Researcher: The surface this antibody Fv covers is an acidic patch of loops and short strand segments on Agl13, a probable low-salt glycan biosynthesis epimerase from Haloferax volcanii.

Target: MPNIHDVEVRDLQVNADQRGHLVEVFRSDWDEYEIDPEMSYYSMTYPGVVRAWHRHLEGQIDHFVCPKGRITVGIYDDREDSPTQGELDTFVIGEHNQQVIRIPGDCWHGFKAIGDEPSLLINYPTNLYDYEDPDEERIPYDDDRIPYDWNAEIHG

Starting antibody: VH: QITLKESGPTLVKPTQTLTLTCTFSGFSLSTSGVGVGWLRQPPGKALEWLALIYWDDDKRYSPSLTSRLTISKDTSKNQVVLKMTNIDPVDTATYYCAHRGRPGYKGVFDYWGQGTLVTVSS VL: QSALTQPASVSGSPGQSITISCTGTSSDVGGYNYVSWYQQHPGKAPKLMIFKVSDRPSGISNRFSGSKSGNTASLTISGLQAEDEADYYCSSYTSRNTVFGGGTKLTVL

The two are predicted to dock like this:
Amino acid sequence: MPNIHDVEVRDLQVNADQRGHLVEVFRSDWDEYEIDPEMSYYSMTYPGVVRAWHRHLEGQIDHFVCPKGRITVGIYDDREDSPTQGELDTFVIGEHNQQVIRIPGDCWHGFKAIGDEPSLLINYPTNLYDYEDPDEERIPYDDDRIPYDWNAEIHG
Amino acid sequence: QITLKESGPTLVKPTQTLTLTCTFSGFSLSTSGVGVGWLRQPPGKALEWLALIYWDDDKRYSPSLTSRLTISKDTSKNQVVLKMTNIDPVDTATYYCAHRGRPGYKGVFDYWGQGTLVTVSS
Amino acid sequence: QSALTQPASVSGSPGQSITISCTGTSSDVGGYNYVSWYQQHPGKAPKLMIFKVSDRPSGISNRFSGSKSGNTASLTISGLQAEDEADYYCSSYTSRNTVFGGGTKLTVL
Repeated sequence: MPNIHDVEVRDLQVNADQRGHLVEVFRSDWDEYEIDPEMSYYSMTYPGVVRAWHRHLEGQIDHFVCPKGRITVGIYDDREDSPTQGELDTFVIGEHNQQVIRIPGDCWHGFKAIGDEPSLLINYPTNLYDYEDPDEERIPYDDDRIPYDWNAEIHG
Repeated sequence: QITLKESGPTLVKPTQTLTLTCTFSGFSLSTSGVGVGWLRQPPGKALEWLALIYWDDDKRYSPSLTSRLTISKDTSKNQVVLKMTNIDPVDTATYYCAHRGRPGYKGVFDYWGQGTLVTVSS
Repeated sequence: QSALTQPASVSGSPGQSITISCTGTSSDVGGYNYVSWYQQHPGKAPKLMIFKVSDRPSGISNRFSGSKSGNTASLTISGLQAEDEADYYCSSYTSRNTVFGGGTKLTVL
């Protein structure tokens, strides 16, 4: 269960047969998605690379899916009036765990590609990207304000 | 070489507003990730964090004192200013400013000023 | 928010090792790995000795080490020297707050 208010996780249905598999990543009849996406994009990220921290202040909601590879998604709630202000959520998603993570855009968010292959991220945000006046704030991935270490050692 | 120095009145009267200035060198508040904080230490007592301002003008205040505190910066002058309203004798303390945001040093104040004692008359 | 609990004083002889404890809660020391220790000599500003539970800043002697177990962090000073006599404060950084312990006076006998 997510710690942060309005963060949602949906398990994706993998429809497999002898030809391969198909995964629906968005349907407008999914109840938790009150606002329809306006666009979608993908990115490929090399192993070990962190893309964080970002936030959007004009109401954008992001939806992260990782159909190839594996990522750690990080979300930090710094919203002034949030009932979960100061909470942190992390999710590991990818081929091994196919989920979509719904992210309130005004929470700080990002991801790290983990494992040994590039990771494919699909996002379907609810706002169009404005190339002349982008709604994106950024702070360093190791910023003091967020008590999370993207590069913490993992021991098994 | 990072240095910070506190300045302001050493004696204030109850109900007045205390204004303290931190003047620093060896770093800039134009540098991403950098911040300056204020702390205090009543005579013979523990350190207490008051406020923090970051390079992008993001501000944090101690929950118990947030209604009385205002922090601001002047990046071109290498200064950070703390104002504390409605001063009371319990606010008598040595006040420090301190550097924050050194890469790899999350959550700490790594360089401190020498401190300035502020005495509130009774 | 919550004060961190430290012993009021500890003492040791030159060459010995001592440990100063810092007890918090699961919401600070237990829940975050951002515990730091500061040394303060009389009339001086605090000096950072340990951060991130066990990391030493450049220039800090390896006689100073840190650890934590559950809700208690510890500072250990080995090979005590006269100049180690000072007040020591632990601190915990949480999501939006920084809290300090009450301080420990170290006396070198």

Modeller: The structures and outcomes here are all computed, so they are plausible but unconfirmed by measurement. Numbering runs sequentially along each chain, without an antibody scheme. The heavy chain gathers around target D144 and R145, the light chain reaches G86 and P147, and both contact D78.

Researcher: The first candidate has heavy-chain R to Y at position 102, with light-chain G to A at 24, G to N at 31 and N to K at 33. None of the old residues makes steady contact. Is binding enhanced?

Modeller: Yes, predicted binding is greatly enhanced, and this becomes the template for further replacements. Light-chain N31 hydrogen-bonds to target E87 and the L88 backbone, and light-chain K33 rests on target P147. The other two remain out of contact. The wider footprint may explain the gain, but no replacement is isolated.

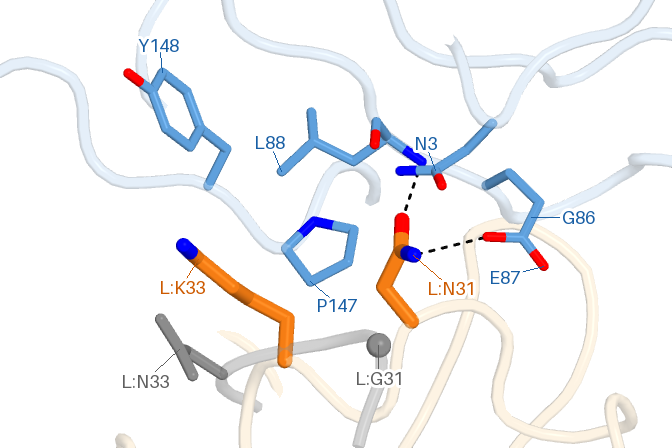
Light-chain G to N at 31 and N to K at 33 near target E87, L88 and P147, with the old binder overlaid on the new pose, old side chains gray, new ones orange and target residues blue. Dashes in these pictures mark polar contacts in a single prediction; the text counts only contacts that most of the models share.

Researcher: What happens to affinity with heavy-chain V to Y at position 108 and light-chain N to A at 31? The valine grazes target D144, and the asparagine bonds to E87 and L88.

Modeller: Predicted affinity falls sharply, so the template stays. The tyrosine finds no steady contact, and the alanine only brushes target G86. Heavy-chain K106 loses two backbone partners, and heavy-chain R60 its salt bridge to target D78. The bulky ring may disturb the heavy-chain CDR3 loop.

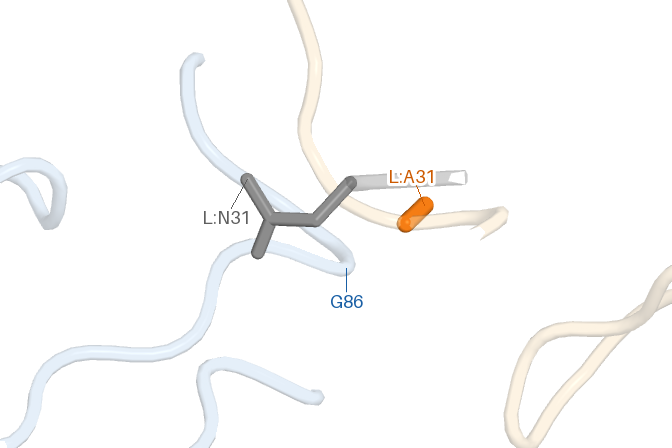
Light-chain N to A at 31 near target G86, with the old binder overlaid on the new pose.

Researcher: What verdict would you give that same light-chain N to A at position 31, paired with light-chain T to Q at 98, where threonine has no steady contact?

Modeller: Neutral; modelled binding is about flat, and the template stands. The alanine skims target G86 and E87, and the glutamine stays clear. The asparagine's bonds look dispensable, which points to heavy-chain Y108 as the likelier cause of the previous loss.

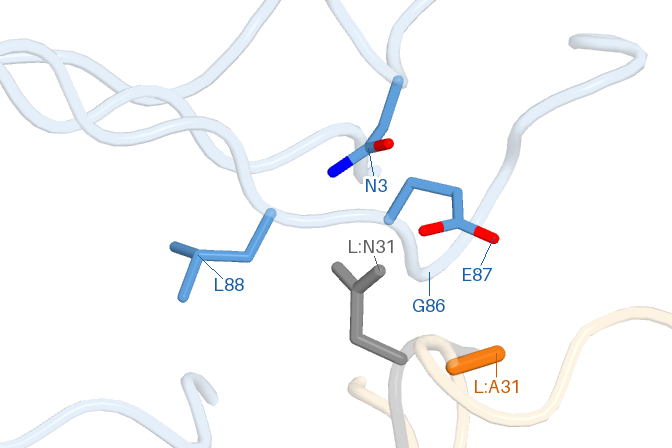
Light-chain N to A at 31 beside target G86, E87 and L88.

Researcher: Light-chain N to A at position 31 again, with K to Y at 33, whose lysine lies against target P147: keep or toss?

Modeller: Keep; predicted binding improves, and both enter the template. Light-chain A31 sits against target G86, while light-chain Y33 lies along target E87 and L88, hydrogen-bonding to the former and the latter's backbone. The tyrosine seems to take over the asparagine's bonds while adding ring contact.

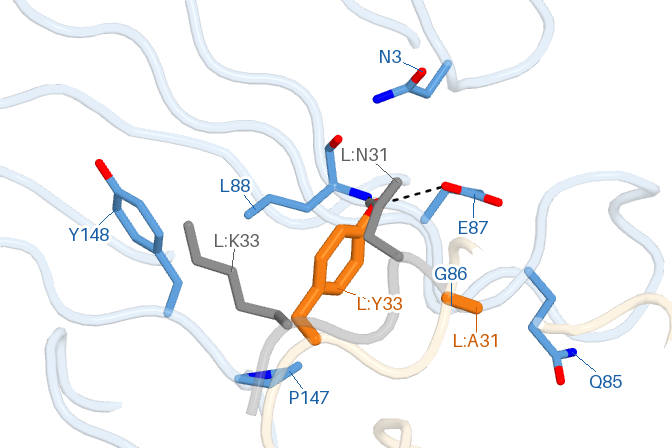
Light-chain K to Y at 33 and N to A at 31 near target G86, E87, L88 and P147.

Researcher: Take heavy-chain P to G at position 103 and G to N at 104, both out of contact, plus light-chain Y to K at 33, which touches target E87 and L88. Is that a gain-of-affinity combination?

Modeller: No, it reduces computed affinity and is dropped. The glycine backbone bonds to target D144, the asparagine has no partner, and the lysine makes only glancing contacts. Heavy-chain Y54 lets go of target D144. Removing proline may loosen the loop, though the lost tyrosine could also contribute.

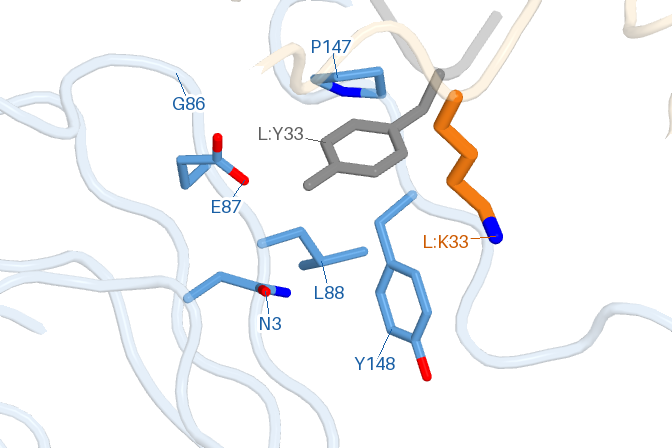
Light-chain Y to K at 33 near target E87, L88, P147 and Y148.

Researcher: What's the verdict on heavy-chain K to N at position 106 with light-chain A to Y at 31? The lysine touches target D144 and bonds to the backbone of D143, I146 and Y148; the alanine meets G86.

Modeller: Unfavourable, with weaker predicted binding, so neither is kept. The asparagine still touches target D144 but trades those bonds for one to the D142 backbone. The tyrosine makes no steady contact. Lysine's long, charged arm probably suits a cluster of backbone carbonyls better than a short amide does.

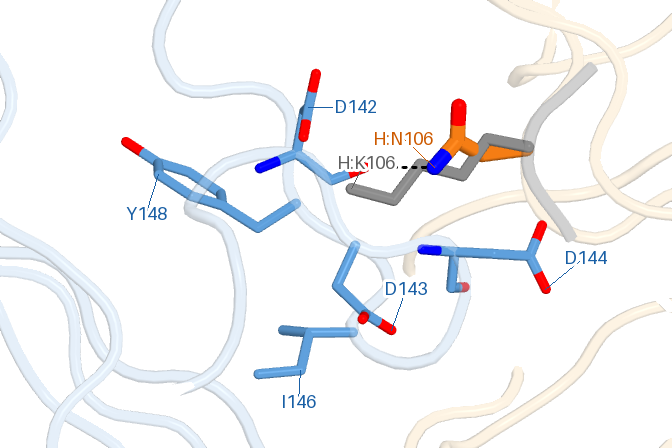
Heavy-chain K to N at 106 among target D142, D143, D144, I146 and Y148.

Researcher: Is binding enhanced by light-chain K to N at position 52 and S to W at 95? The lysine forms a salt bridge with target D149, and the serine contacts Y76, D78 and R145.

Modeller: No, it is predicted to diminish, and the template holds. Tryptophan keeps those partners and adds target W108, I139 and I146, but the asparagine loses D149, and heavy-chain R60 loses target D78. The extra bulk apparently cannot repay the lost charge pairs.

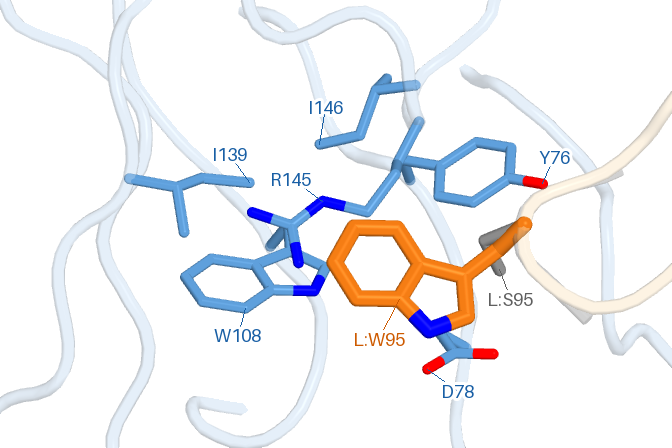
Light-chain S to W at 95 among target Y76, D78, W108, I139, R145 and I146.

Researcher: What happens to affinity with heavy-chain Y to W at position 102, which lacks steady contact, and light-chain Y to K at 33, which lies on target E87 and L88?

Modeller: Expected affinity holds roughly steady, leaving the template unchanged. The tryptophan stays out of contact, the lysine moves to target P147, and heavy-chain W55 gains target P140 and D143. Either light-chain Y33 is not essential or these contacts offset its loss.

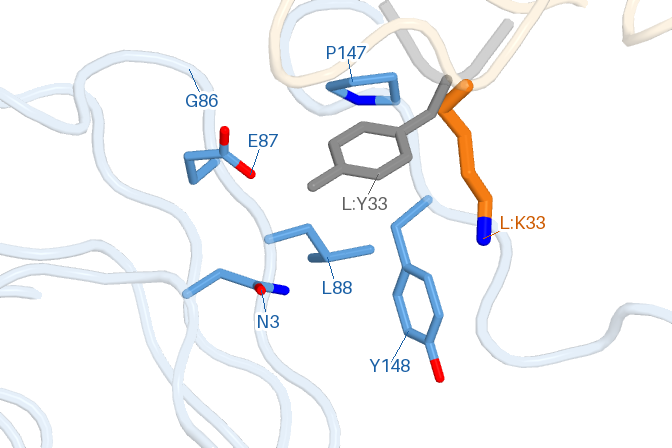
Light-chain Y to K at 33 beside target E87, L88 and P147.

Researcher: What verdict would you give heavy-chain K to E at position 59 and T to K at 66, with light-chain G to K at 30 and Y to K at 33? The heavy-chain pair has no steady contact, the glycine grazes target E87, and the tyrosine bonds to E87 and L88.

Modeller: Favourable; predicted binding goes up slightly, and all four join the template. Heavy-chain K66, in the framework, forms a salt bridge with target E80, while heavy-chain E59 has no partner. Light-chain K30 and K33 rest on target E87 and L88 respectively. Positive charge plausibly suits this acidic surface, but the credit cannot be divided.

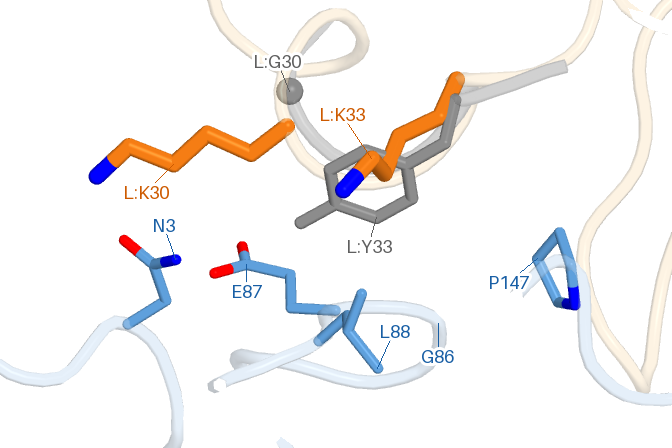
Light-chain Y to K at 33 and G to K at 30 near target E87 and L88.

Researcher: Light-chain Y to W at position 93 and T to L at 94: keep or toss? The tyrosine bonds to the target's D144 backbone and touches R145 and P147; the threonine bonds to Q85 and touches G86.

Modeller: Toss; modelled binding worsens. Tryptophan retains only target P147, and leucine has no steady contact. Both replacements remove a hydroxyl, so the lost hydrogen bonds are a likely cause.

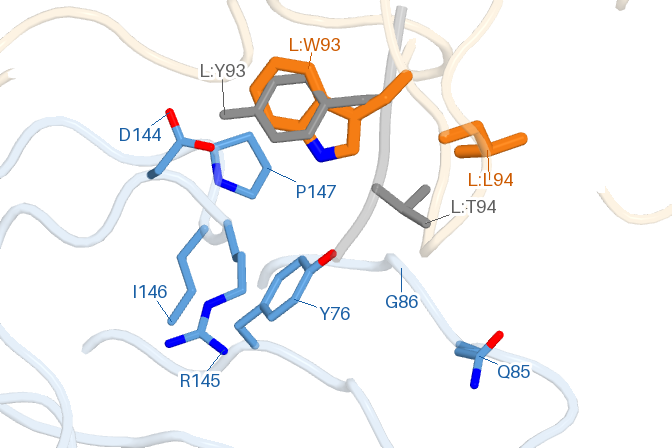
Light-chain Y to W at 93 and T to L at 94 near target Q85, G86, D144, R145 and P147.

Researcher: Heavy-chain R100 forms a salt bridge with target D144. Is R to G at position 100 a gain-of-affinity replacement?

Modeller: No, it greatly reduces predicted affinity and is discarded. The antibody cannot be placed reliably, so its new contacts are unknown. As the only replacement, it implicates the arginine, probably through that salt bridge, although glycine may also loosen the loop.

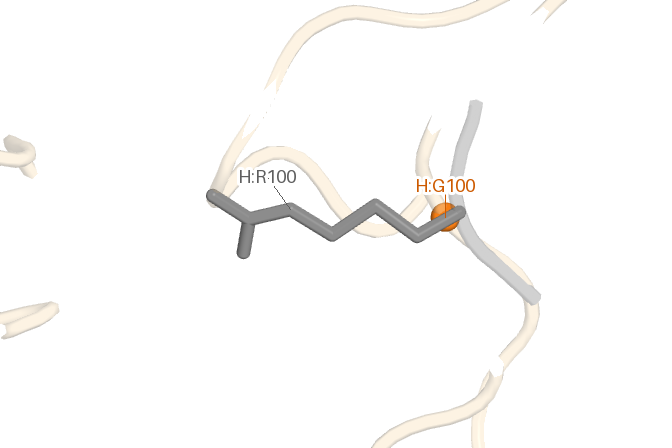
Heavy-chain R to G at 100, with the old binder overlaid on the new pose and no target residue near enough to draw.

Researcher: What's the verdict on light-chain K to G at position 30 and A to V at 31? They currently touch target E87 and G86 respectively.

Modeller: Neutral. Predicted binding is about unchanged, so the template remains. Glycine only skims target E87, but valine covers both G86 and E87, perhaps compensating.

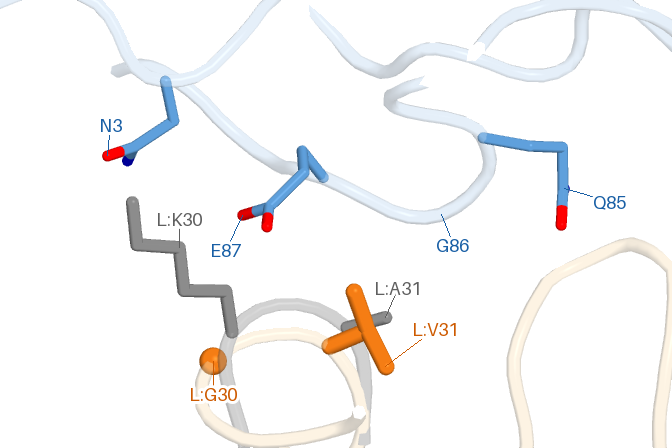
Light-chain K to G at 30 and A to V at 31 near target Q85, G86 and E87.

Researcher: Is binding enhanced when that same pair comes with heavy-chain Y to K at position 102, where tyrosine has no steady contact?

Modeller: No, computed binding is essentially unaltered, and nothing carries forward. The light-chain pair makes the same contacts as before, and the new lysine finds no partner. Added charge seems to offer little without one.

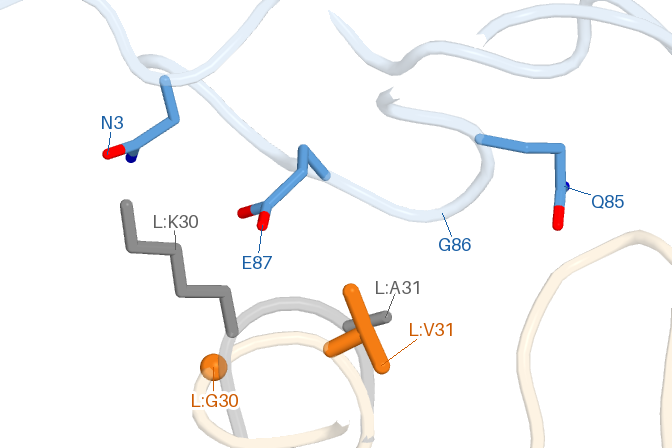
Light-chain K to G at 30 and A to V at 31 beside target G86 and E87.

Researcher: What happens to affinity with light-chain K to G at position 30 and A to T at 31, again replacing the residues against target E87 and G86?

Modeller: Predicted affinity holds about steady, and the template stays. Glycine brushes both target residues, and threonine has no steady contact. This suggests that light-chain K30 and A31 contribute little directly.

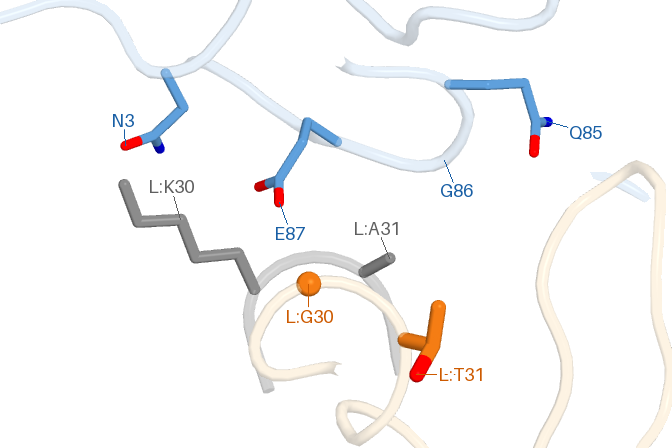
Light-chain K to G at 30 and A to T at 31 near target Q85, G86 and E87.

Researcher: Which candidate is best overall?

Modeller: The ninth, predicted to bind far better than the start, with a confidently modelled interface. It carries heavy-chain E59, K66 and Y102, and light-chain A24, K30, A31 and K33.

Final antibody: VH: QITLKESGPTLVKPTQTLTLTCTFSGFSLSTSGVGVGWLRQPPGKALEWLALIYWDDDERYSPSLKSRLTISKDTSKNQVVLKMTNIDPVDTATYYCAHRGYPGYKGVFDYWGQGTLVTVSS VL: QSALTQPASVSGSPGQSITISCTATSSDVKAYKYVSWYQQHPGKAPKLMIFKVSDRPSGISNRFSGSKSGNTASLTISGLQAEDEADYYCSSYTSRNTVFGGGTKLTVL

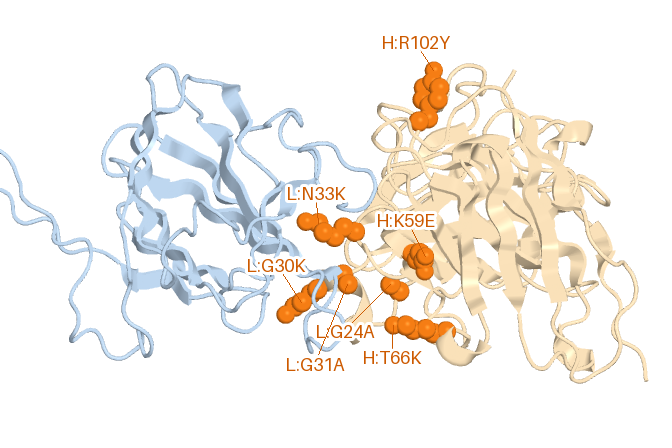
The final complex, with the target pale blue, the binder pale orange and side chains that differ from the start as orange spheres.

Researcher: What does this target want from a binder?

Modeller: The predictions favour positive side chains placed against its acids: heavy-chain R100 at target D144 most clearly, then heavy-chain R60 and K66 at target D78 and E80, light-chain R96 at both, and light-chain K52 at target D149. Heavy-chain K106 supplies a long donor for the target backbone, while heavy-chain D56 and D58 pair with target R145.

They also favour hydroxyl-bearing residues at heavy-chain 54 and light-chain 93 to 95. Heavy-chain 102 and light-chain 30 appear tolerant, light-chain 31 accepts several small residues, and light-chain 33 takes lysine or tyrosine. They argue against shortening heavy-chain R100 or K106, loosening the loop at heavy-chain P103, or adding bulk at heavy-chain 108 and light-chain 93 to 95, though only the R100 warning rests on a lone replacement.